Side-chain substitutions in an antibody Fv against an archaeal zinc ribbon protein

The target is a TFIIB-type zinc ribbon-containing protein from Methanomicrobia, or possibly one domain of it.

Target sequence: MEEDFSIEPDEKMIKVCPVCGNSDLYYEAGGYMGMVYHCKNCGYIGSLVVEANEEMIKKIKEDYRSEKDKKNE

The binder is an antibody Fv, numbered sequentially along each chain.

Starting design: VH: QVQLQESGPGLVKPSETLSLTCTVSGGSVSLESILLTWIRQSPGKGLEWIGHIFANGQTGYNPSLKSRLTISIDTSKTQFSLKLSSVTAADTAIYYCVRLNLFDNEYIWGQGTMVTVSS VL: DIQMTQSPSSLSASVGDRVTITCQASQDIYKFLNWYQQKPGKAPKLLIYDASNLQTGVPSRFSGSGSGTDFTFTISSLQPEDIATYFCQHIGSDGTAFGGGTKVEIK

A model of the two together, with the target as the first chain:
Amino acid sequence: MEEDFSIEPDEKMIKVCPVCGNSDLYYEAGGYMGMVYHCKNCGYIGSLVVEANEEMIKKIKEDYRSEKDKKNE
Amino acid sequence: QVQLQESGPGLVKPSETLSLTCTVSGGSVSLESILLTWIRQSPGKGLEWIGHIFANGQTGYNPSLKSRLTISIDTSKTQFSLKLSSVTAADTAIYYCVRLNLFDNEYIWGQGTMVTVSS
Amino acid sequence: DIQMTQSPSSLSASVGDRVTITCQASQDIYKFLNWYQQKPGKAPKLLIYDASNLQTGVPSRFSGSGSGTDFTFTISSLQPEDIATYFCQHIGSDGTAFGGGTKVEIK
Repeated sequence: MEEDFSIEPDEKMIKVCPVCGNSDLYYEAGGYMGMVYHCKNCGYIGSLVVEANEEMIKKIKEDYRSEKDKKNE
Repeated sequence: QVQLQESGPGLVKPSETLSLTCTVSGGSVSLESILLTWIRQSPGKGLEWIGHIFANGQTGYNPSLKSRLTISIDTSKTQFSLKLSSVTAADTAIYYCVRLNLFDNEYIWGQGTMVTVSS
Repeated sequence: DIQMTQSPSSLSASVGDRVTITCQASQDIYKFLNWYQQKPGKAPKLLIYDASNLQTGVPSRFSGSGSGTDFTFTISSLQPEDIATYFCQHIGSDGTAFGGGTKVEIK
């Protein structure tokens, strides 16, 4: 009884911070109807997130570092 | 300095497709922190959101327009576009493109282009 | 679908007056509400983002407050150059909604 070992990683899209690409997000649930996402990494608070795979996440993280260096933030 | 410029025909016949392009200069359209948006303004109806697109091609459309609407991006030309099919007089408006950078809350609007739908 | 109800639709005030405009959201939108100024023939100009943050280069006489469903925009001392139409805007995960606008005139 052999399992299939040729399982390829799916191109899984996860919700990430549109500013820094980090997936360590939480949102407020309960009495608030809109989505309030909080990024634990960069402090972004917003209603918008981006769905991204691993390659996209790497790009967002690289762009964040570049933009942060330019803005001296 | 980032600037946005709408371009396309100012007159479109009913039942045809409205096609507009926004050219972004002086800034990127490829950062995922950037939200590119189409908004229109008609006499008496005020401002209306048409839809938006991120650099990765993810879109959001106004449900009232969704069945007729395509927004797309061409990062190599630093452009994004709007196609709205089967137009009527109700689609006559000033059309604006908008670039929002969520990184620093920079909002840049184009100057707007008037589109008239008339026989 | 979130609806924004803006009031009043128009107002007249004297130079130096305090002007207040309100927007009410049909659902709790946290602080995700912006305020714009639009002069005839021009694109809207962002004044306030996320309810209370003054955009760079905007005079300090403009301010915003509120959260949840009730939002207020204030011009502390109306100037002649503030003649315009003002709009609120919500940007949410379900899309963007605008208020109907408030035309401000000098009497």

The target site comprises a loop at Pro18 and Val19, strands and loops between Gly30 and Glu51, and a helical stretch from Met56 to Lys71. All structures and outcomes here are computed by a predictive model, and none is measured. Each trial makes three substitutions in the parent sequence, the best design so far, so no substitution is judged alone. Binder residues are marked heavy or light, and unmarked residues belong to the target.

The first trial changes heavy glutamate 32 to aspartate, heavy asparagine 56 to arginine and heavy phenylalanine 103 to methionine. Predicted binding gets worse, and the parent stands. In the parent, heavy Glu32 rests on Ile60, heavy Asn56 grazes the target, and heavy Phe103 lies against Val19, Tyr64, Glu67, Lys68 and Lys71. The variant has no reliable pose, but flexible methionine may cover that broad surface less well than a ring.

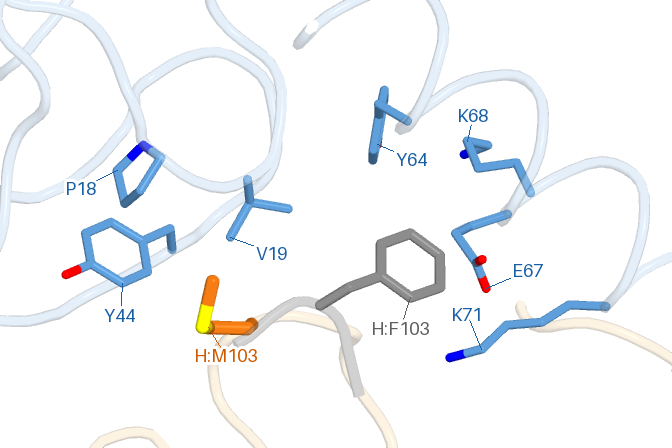
Heavy phenylalanine 103 to methionine near Val19, Tyr64 and Lys71, with the old side chain gray, the new one orange and target residues blue. In every panel, a dashed line is a polar contact in that particular model; the description keeps to bonds found in a majority of the models.

Given heavy phenylalanine 103 to tyrosine, heavy aspartate 104 to threonine and light phenylalanine 32 to arginine, predicted binding drops. The model cannot place this variant confidently. Threonine cannot keep the salt bridge from heavy Asp104 to Lys71, and arginine brings charge to where light Phe32 meets uncharged Val36, Gly46 and Ser47. Either could outweigh the hydroxyl added at heavy 103.

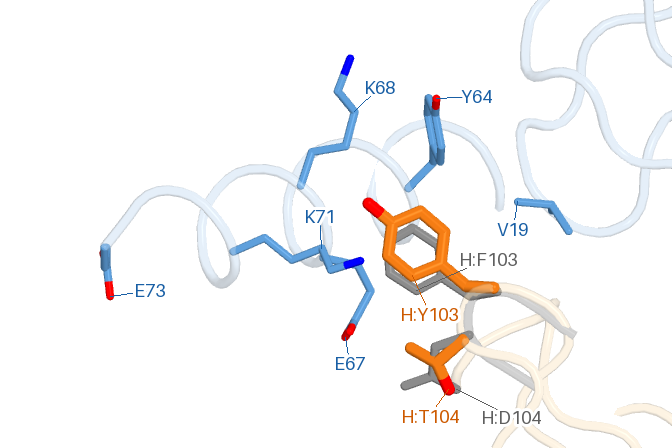
Heavy phenylalanine 103 to tyrosine and heavy aspartate 104 to threonine, near Tyr64, Glu67 and Lys71.

Our model suggests that changing heavy leucine 31 to aspartate, light isoleucine 29 to glutamate and light phenylalanine 32 to tyrosine hinders recognition. The pose is again uncertain. Heavy Leu31 lies against Asp63 and Glu67, which would probably repel an aspartate. Light Ile29 hydrogen bonds to Tyr32 through its backbone, so the effect of replacing its side chain is less clear.

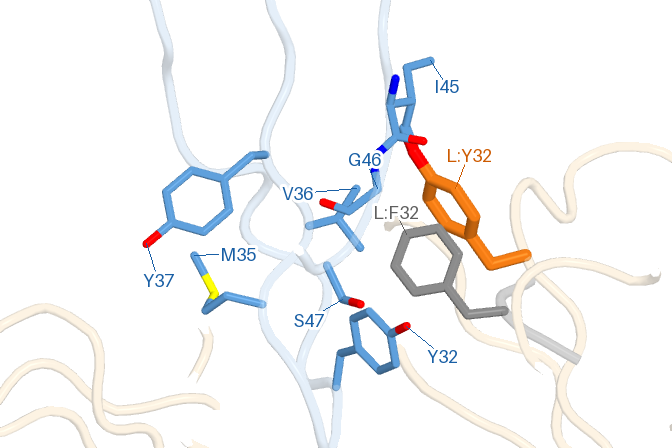
Light phenylalanine 32 to tyrosine, near Val36, Gly46 and Ser47.

With heavy asparagine 56 to threonine, light phenylalanine 32 to leucine and light serine 93 to asparagine, predicted binding gets better, and this variant becomes the parent. Heavy Thr56 packs against Met56, and light Asn93 against Met35 and Ser47, where their predecessors made only glancing contact. Light Leu32 keeps the ring's three partners, suggesting that aromaticity is unnecessary there. Elsewhere, heavy Phe54 reaches Leu48 and heavy Gln58 bonds to the Val49 backbone, although light Ile91 loses its hydrogen bond to Ser47.

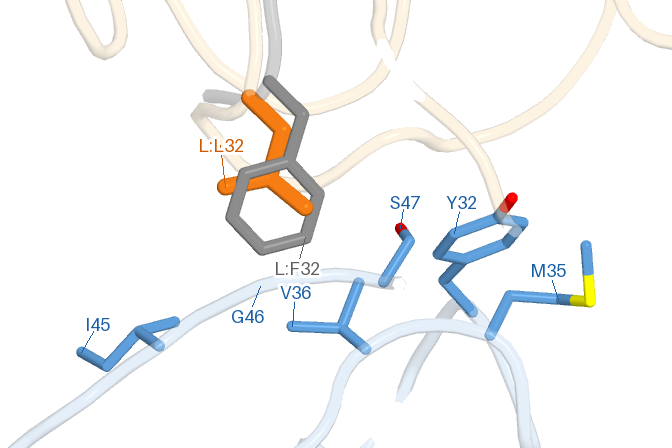
Light phenylalanine 32 to leucine, near Val36, Gly46 and Ser47.

Given heavy leucine 31 to aspartate, heavy phenylalanine 103 to lysine and light leucine 32 to glycine, predicted binding drops sharply, and no dependable pose emerges. Three hydrophobic contacts are replaced at once. Lysine would sit beside Lys68 and Lys71, aspartate beside two acidic residues, and glycine offers Val36 no side chain.

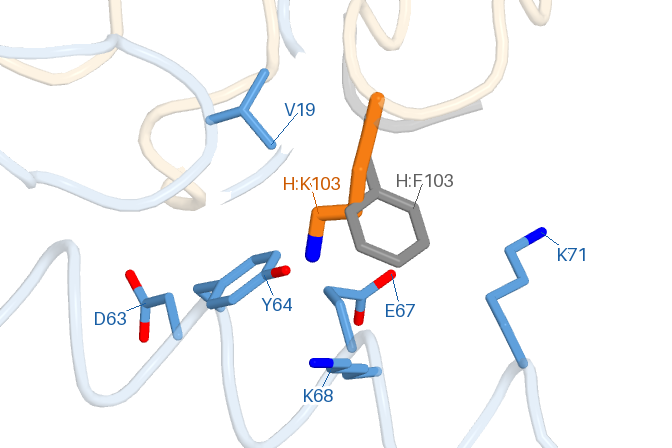
Heavy phenylalanine 103 to lysine, laid onto the parent's pose near Glu67, Lys68 and Lys71.

The model suggests that heavy glutamine 58 to tyrosine, heavy phenylalanine 103 to proline and light histidine 90 to asparagine together hinder recognition. With the pose unresolved, only the parent offers clues. Tyrosine is unlikely to reproduce the hydrogen bonds from heavy Gln58 to the Val49 and Glu51 backbone, and proline is small and constrains the loop. Light His90 has little contact to lose.

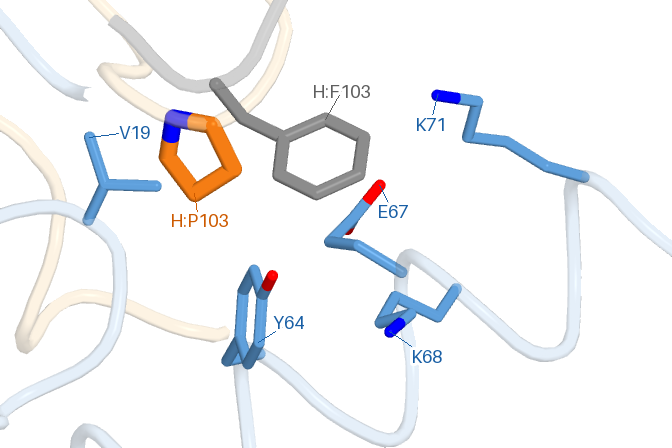
Heavy phenylalanine 103 to proline, near Val19, Tyr64 and Lys68.

When it comes to heavy glycine 57 to leucine, heavy tyrosine 61 to histidine and light aspartate 94 to glycine, predicted binding stays about where it was. None of these positions touches the target steadily, before or after. Light Leu32 gains Ile45, while heavy Glu32 comes close to the like charge of Asp63. The substitutions are not carried forward.

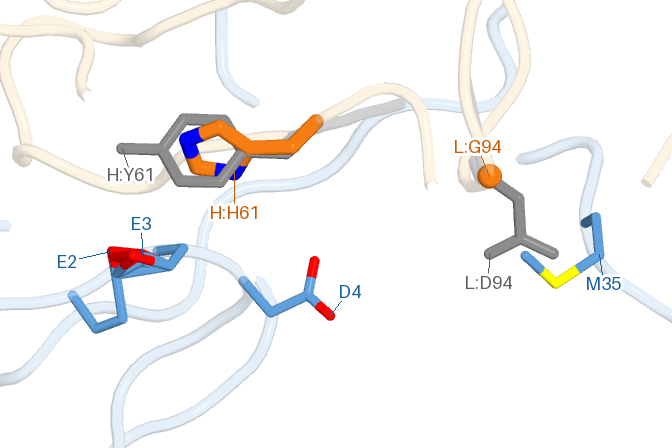
Heavy tyrosine 61 to histidine and light aspartate 94 to glycine, shown with Glu2, Glu3, Asp4 and Met35.

Given heavy threonine 59 to glutamine, heavy phenylalanine 103 to glutamate and light leucine 32 to serine, predicted binding falls steeply. No placement is trustworthy. Heavy Thr59 has no steady contact, so the two lost hydrophobic side chains are the likelier cause. Although glutamate might pair with the nearby lysines, it would also face Glu67.

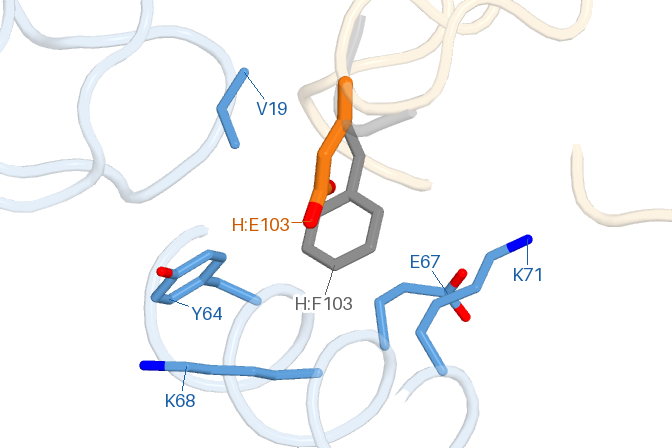
Heavy phenylalanine 103 to glutamate, laid onto the parent's pose near Glu67, Lys68 and Lys71.

Our model suggests that changing heavy serine 30 to threonine, heavy aspartate 104 to glutamate and light leucine 32 to tryptophan greatly hinders recognition. The pose is not settled. The heavy substitutions could in principle preserve the backbone bond to Lys59 and the salt bridge to Lys71, which casts suspicion on tryptophan, perhaps too bulky against Val36, Gly46 and Ser47.

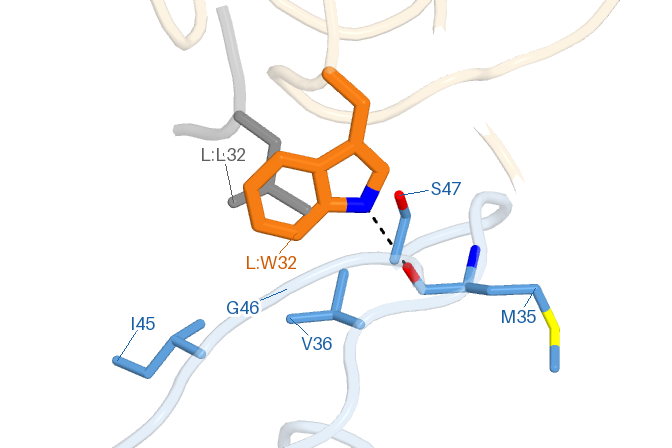
Light leucine 32 to tryptophan, near Val36, Gly46 and Ser47.

With heavy phenylalanine 54 to leucine, light tyrosine 30 to asparagine and light asparagine 93 to valine, predicted binding gets worse. Heavy Phe54 covers Leu48 and Val50, whereas leucine only brushes Val49 and Val50. Light Tyr30 rests on Glu28, Val36 and Ile45, whereas asparagine scarcely reaches Val36. Light Val93 keeps Ser47 but loses Met35. The smaller side chains apparently leave hydrophobic surface uncovered.

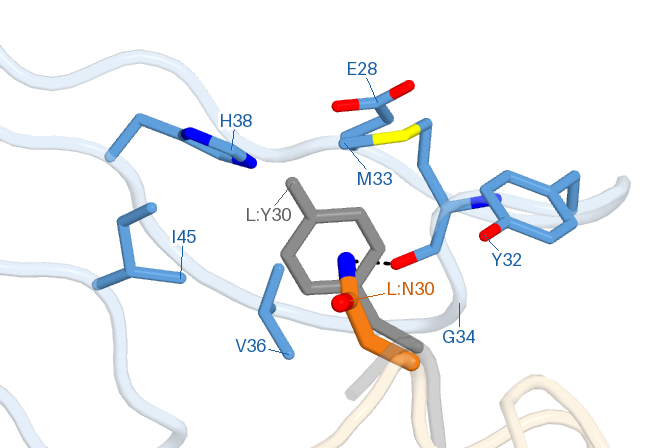
Light tyrosine 30 to asparagine, near Glu28, Val36 and Ile45.

Given light leucine 32 to phenylalanine, light glycine 92 to aspartate and light asparagine 93 to serine, predicted binding drops. Two of these restore starting residues. Light Phe32 keeps the same partners, light Asp92 remains peripheral, and light Ser93 trades packing for a hydrogen bond to the Val49 backbone. Some starting contacts return, but heavy Phe54 loses Leu48, heavy Gln58 loses Val49 and heavy Phe103 loses Val19, which may explain the decline.

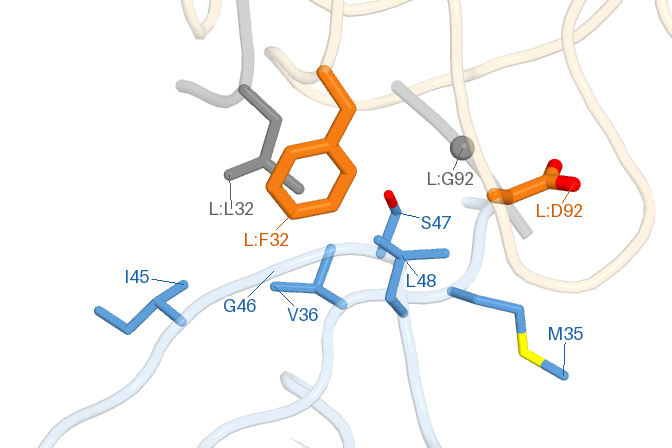
Light leucine 32 to phenylalanine and light glycine 92 to aspartate, near Val36, Ser47 and Leu48.

The model suggests that heavy threonine 59 to alanine, heavy phenylalanine 103 to aspartate and heavy aspartate 104 to isoleucine strongly hinder recognition. It finds no convincing pose. Exchanging the order of hydrophobic and acidic residues probably forfeits both the ring's packing and the original salt bridge to Lys71.

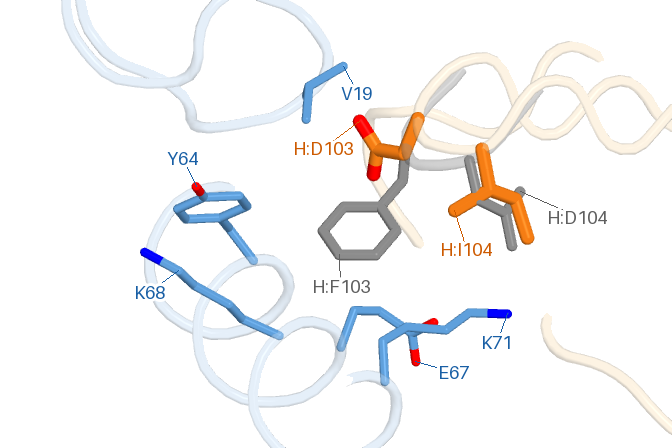
Heavy phenylalanine 103 to aspartate and heavy aspartate 104 to isoleucine, laid onto the parent's pose near Tyr64 and Lys71.

When it comes to heavy threonine 59 to aspartate, light glycine 92 to serine and light asparagine 93 to lysine, predicted binding gets worse. The first two positions still contribute little contact, while light Lys93 only skims Met35 and Ser47, where asparagine fits closely. Farther away, heavy Ser33 loses its backbone bond to Pro18 and heavy Glu32 approaches Asp63, both plausibly costly.

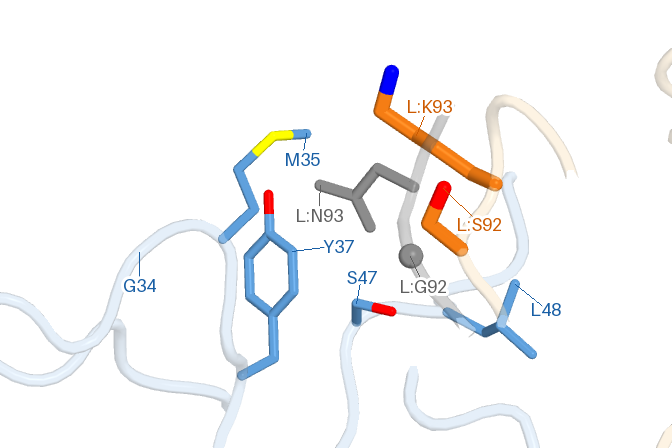
Light asparagine 93 to lysine and light glycine 92 to serine, near Met35, Ser47 and Leu48.

Given heavy glutamine 58 to glutamate, heavy tyrosine 61 to phenylalanine and light isoleucine 91 to arginine, predicted binding drops markedly, leaving the pose in doubt. Glutamate lacks the amide that can donate hydrogen bonds to the target backbone, and may be repelled by Glu51. Arginine puts a charge where light Ile91 meets hydrophobic Leu48.

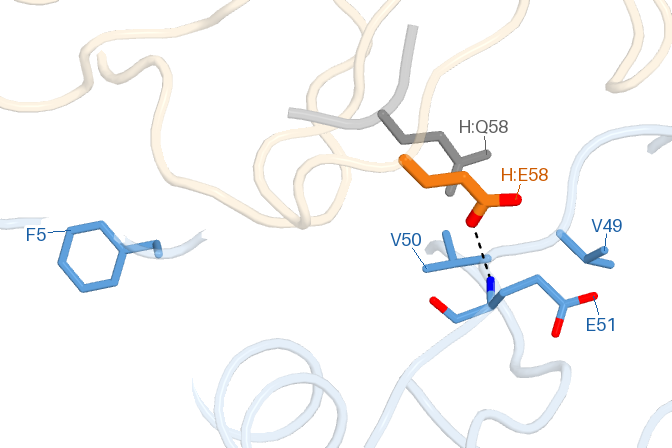
Heavy glutamine 58 to glutamate, near Val49, Val50 and Glu51.

Our model suggests that changing heavy glutamate 32 to tryptophan, heavy serine 33 to asparagine and heavy leucine 102 to valine greatly enhances recognition, and all three are kept. Where glutamate packs only against Ile60, heavy Trp32 spans Met56, Lys59, Ile60 and Asp63 and bonds to Asp63 through its backbone. It also removes a negative charge near that aspartate. Heavy Asn33 hydrogen bonds to the backbone of both Pro18 and Val19, where serine bonds only to Pro18, and heavy Val102 exchanges Tyr44 for Val19 while keeping Pro18. The pose shifts: heavy Ser30 loses its bond to Lys59, heavy Leu31 trades packing for a backbone bond to Asp63, and heavy Asn101 bonds to Glu67. The gain belongs to the three substitutions jointly.

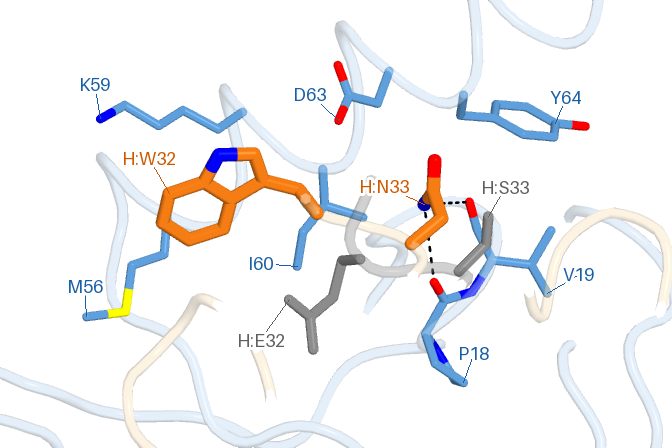
Heavy glutamate 32 to tryptophan and heavy serine 33 to asparagine, near Pro18, Val19, Met56, Ile60 and Asp63.

This variant is the best overall, carrying heavy Trp32, Asn33, Thr56 and Val102 with light Leu32 and Asn93. It is predicted to bind far better than the starting design, although its modelled interface is only moderately confident.

Final design: VH: QVQLQESGPGLVKPSETLSLTCTVSGGSVSLWNILLTWIRQSPGKGLEWIGHIFATGQTGYNPSLKSRLTISIDTSKTQFSLKLSSVTAADTAIYYCVRLNVFDNEYIWGQGTMVTVSS VL: DIQMTQSPSSLSASVGDRVTITCQASQDIYKLLNWYQQKPGKAPKLLIYDASNLQTGVPSRFSGSGSGTDFTFTISSLQPEDIATYFCQHIGNDGTAFGGGTKVEIK

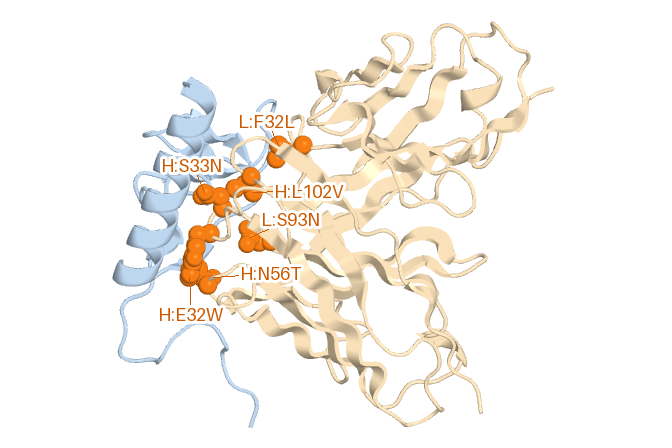
The whole final complex, with the target pale blue, the binder pale orange and side chains that differ from the start as orange spheres.

The predictions favor large aromatic side chains against the target's helical stretch: tryptophan at heavy 32, over Met56 to Asp63, and phenylalanine at heavy 103, over Tyr64 to Lys71. On the strands and loops, they favor rings at heavy 54 and light 30 and aliphatic residues at heavy 102, light 32 and light 91, with threonine at heavy 56 beside Val50 and Met56. Neutral amides at heavy 33, heavy 58 and light 93 suit the exposed target backbone. They disfavor charges on the hydrophobic contacts, acids facing Asp63, Glu67 or Glu51, very small or very bulky residues at light 32, and replacement of heavy Phe103, though each of these preferences is inferred from substitutions made in combination.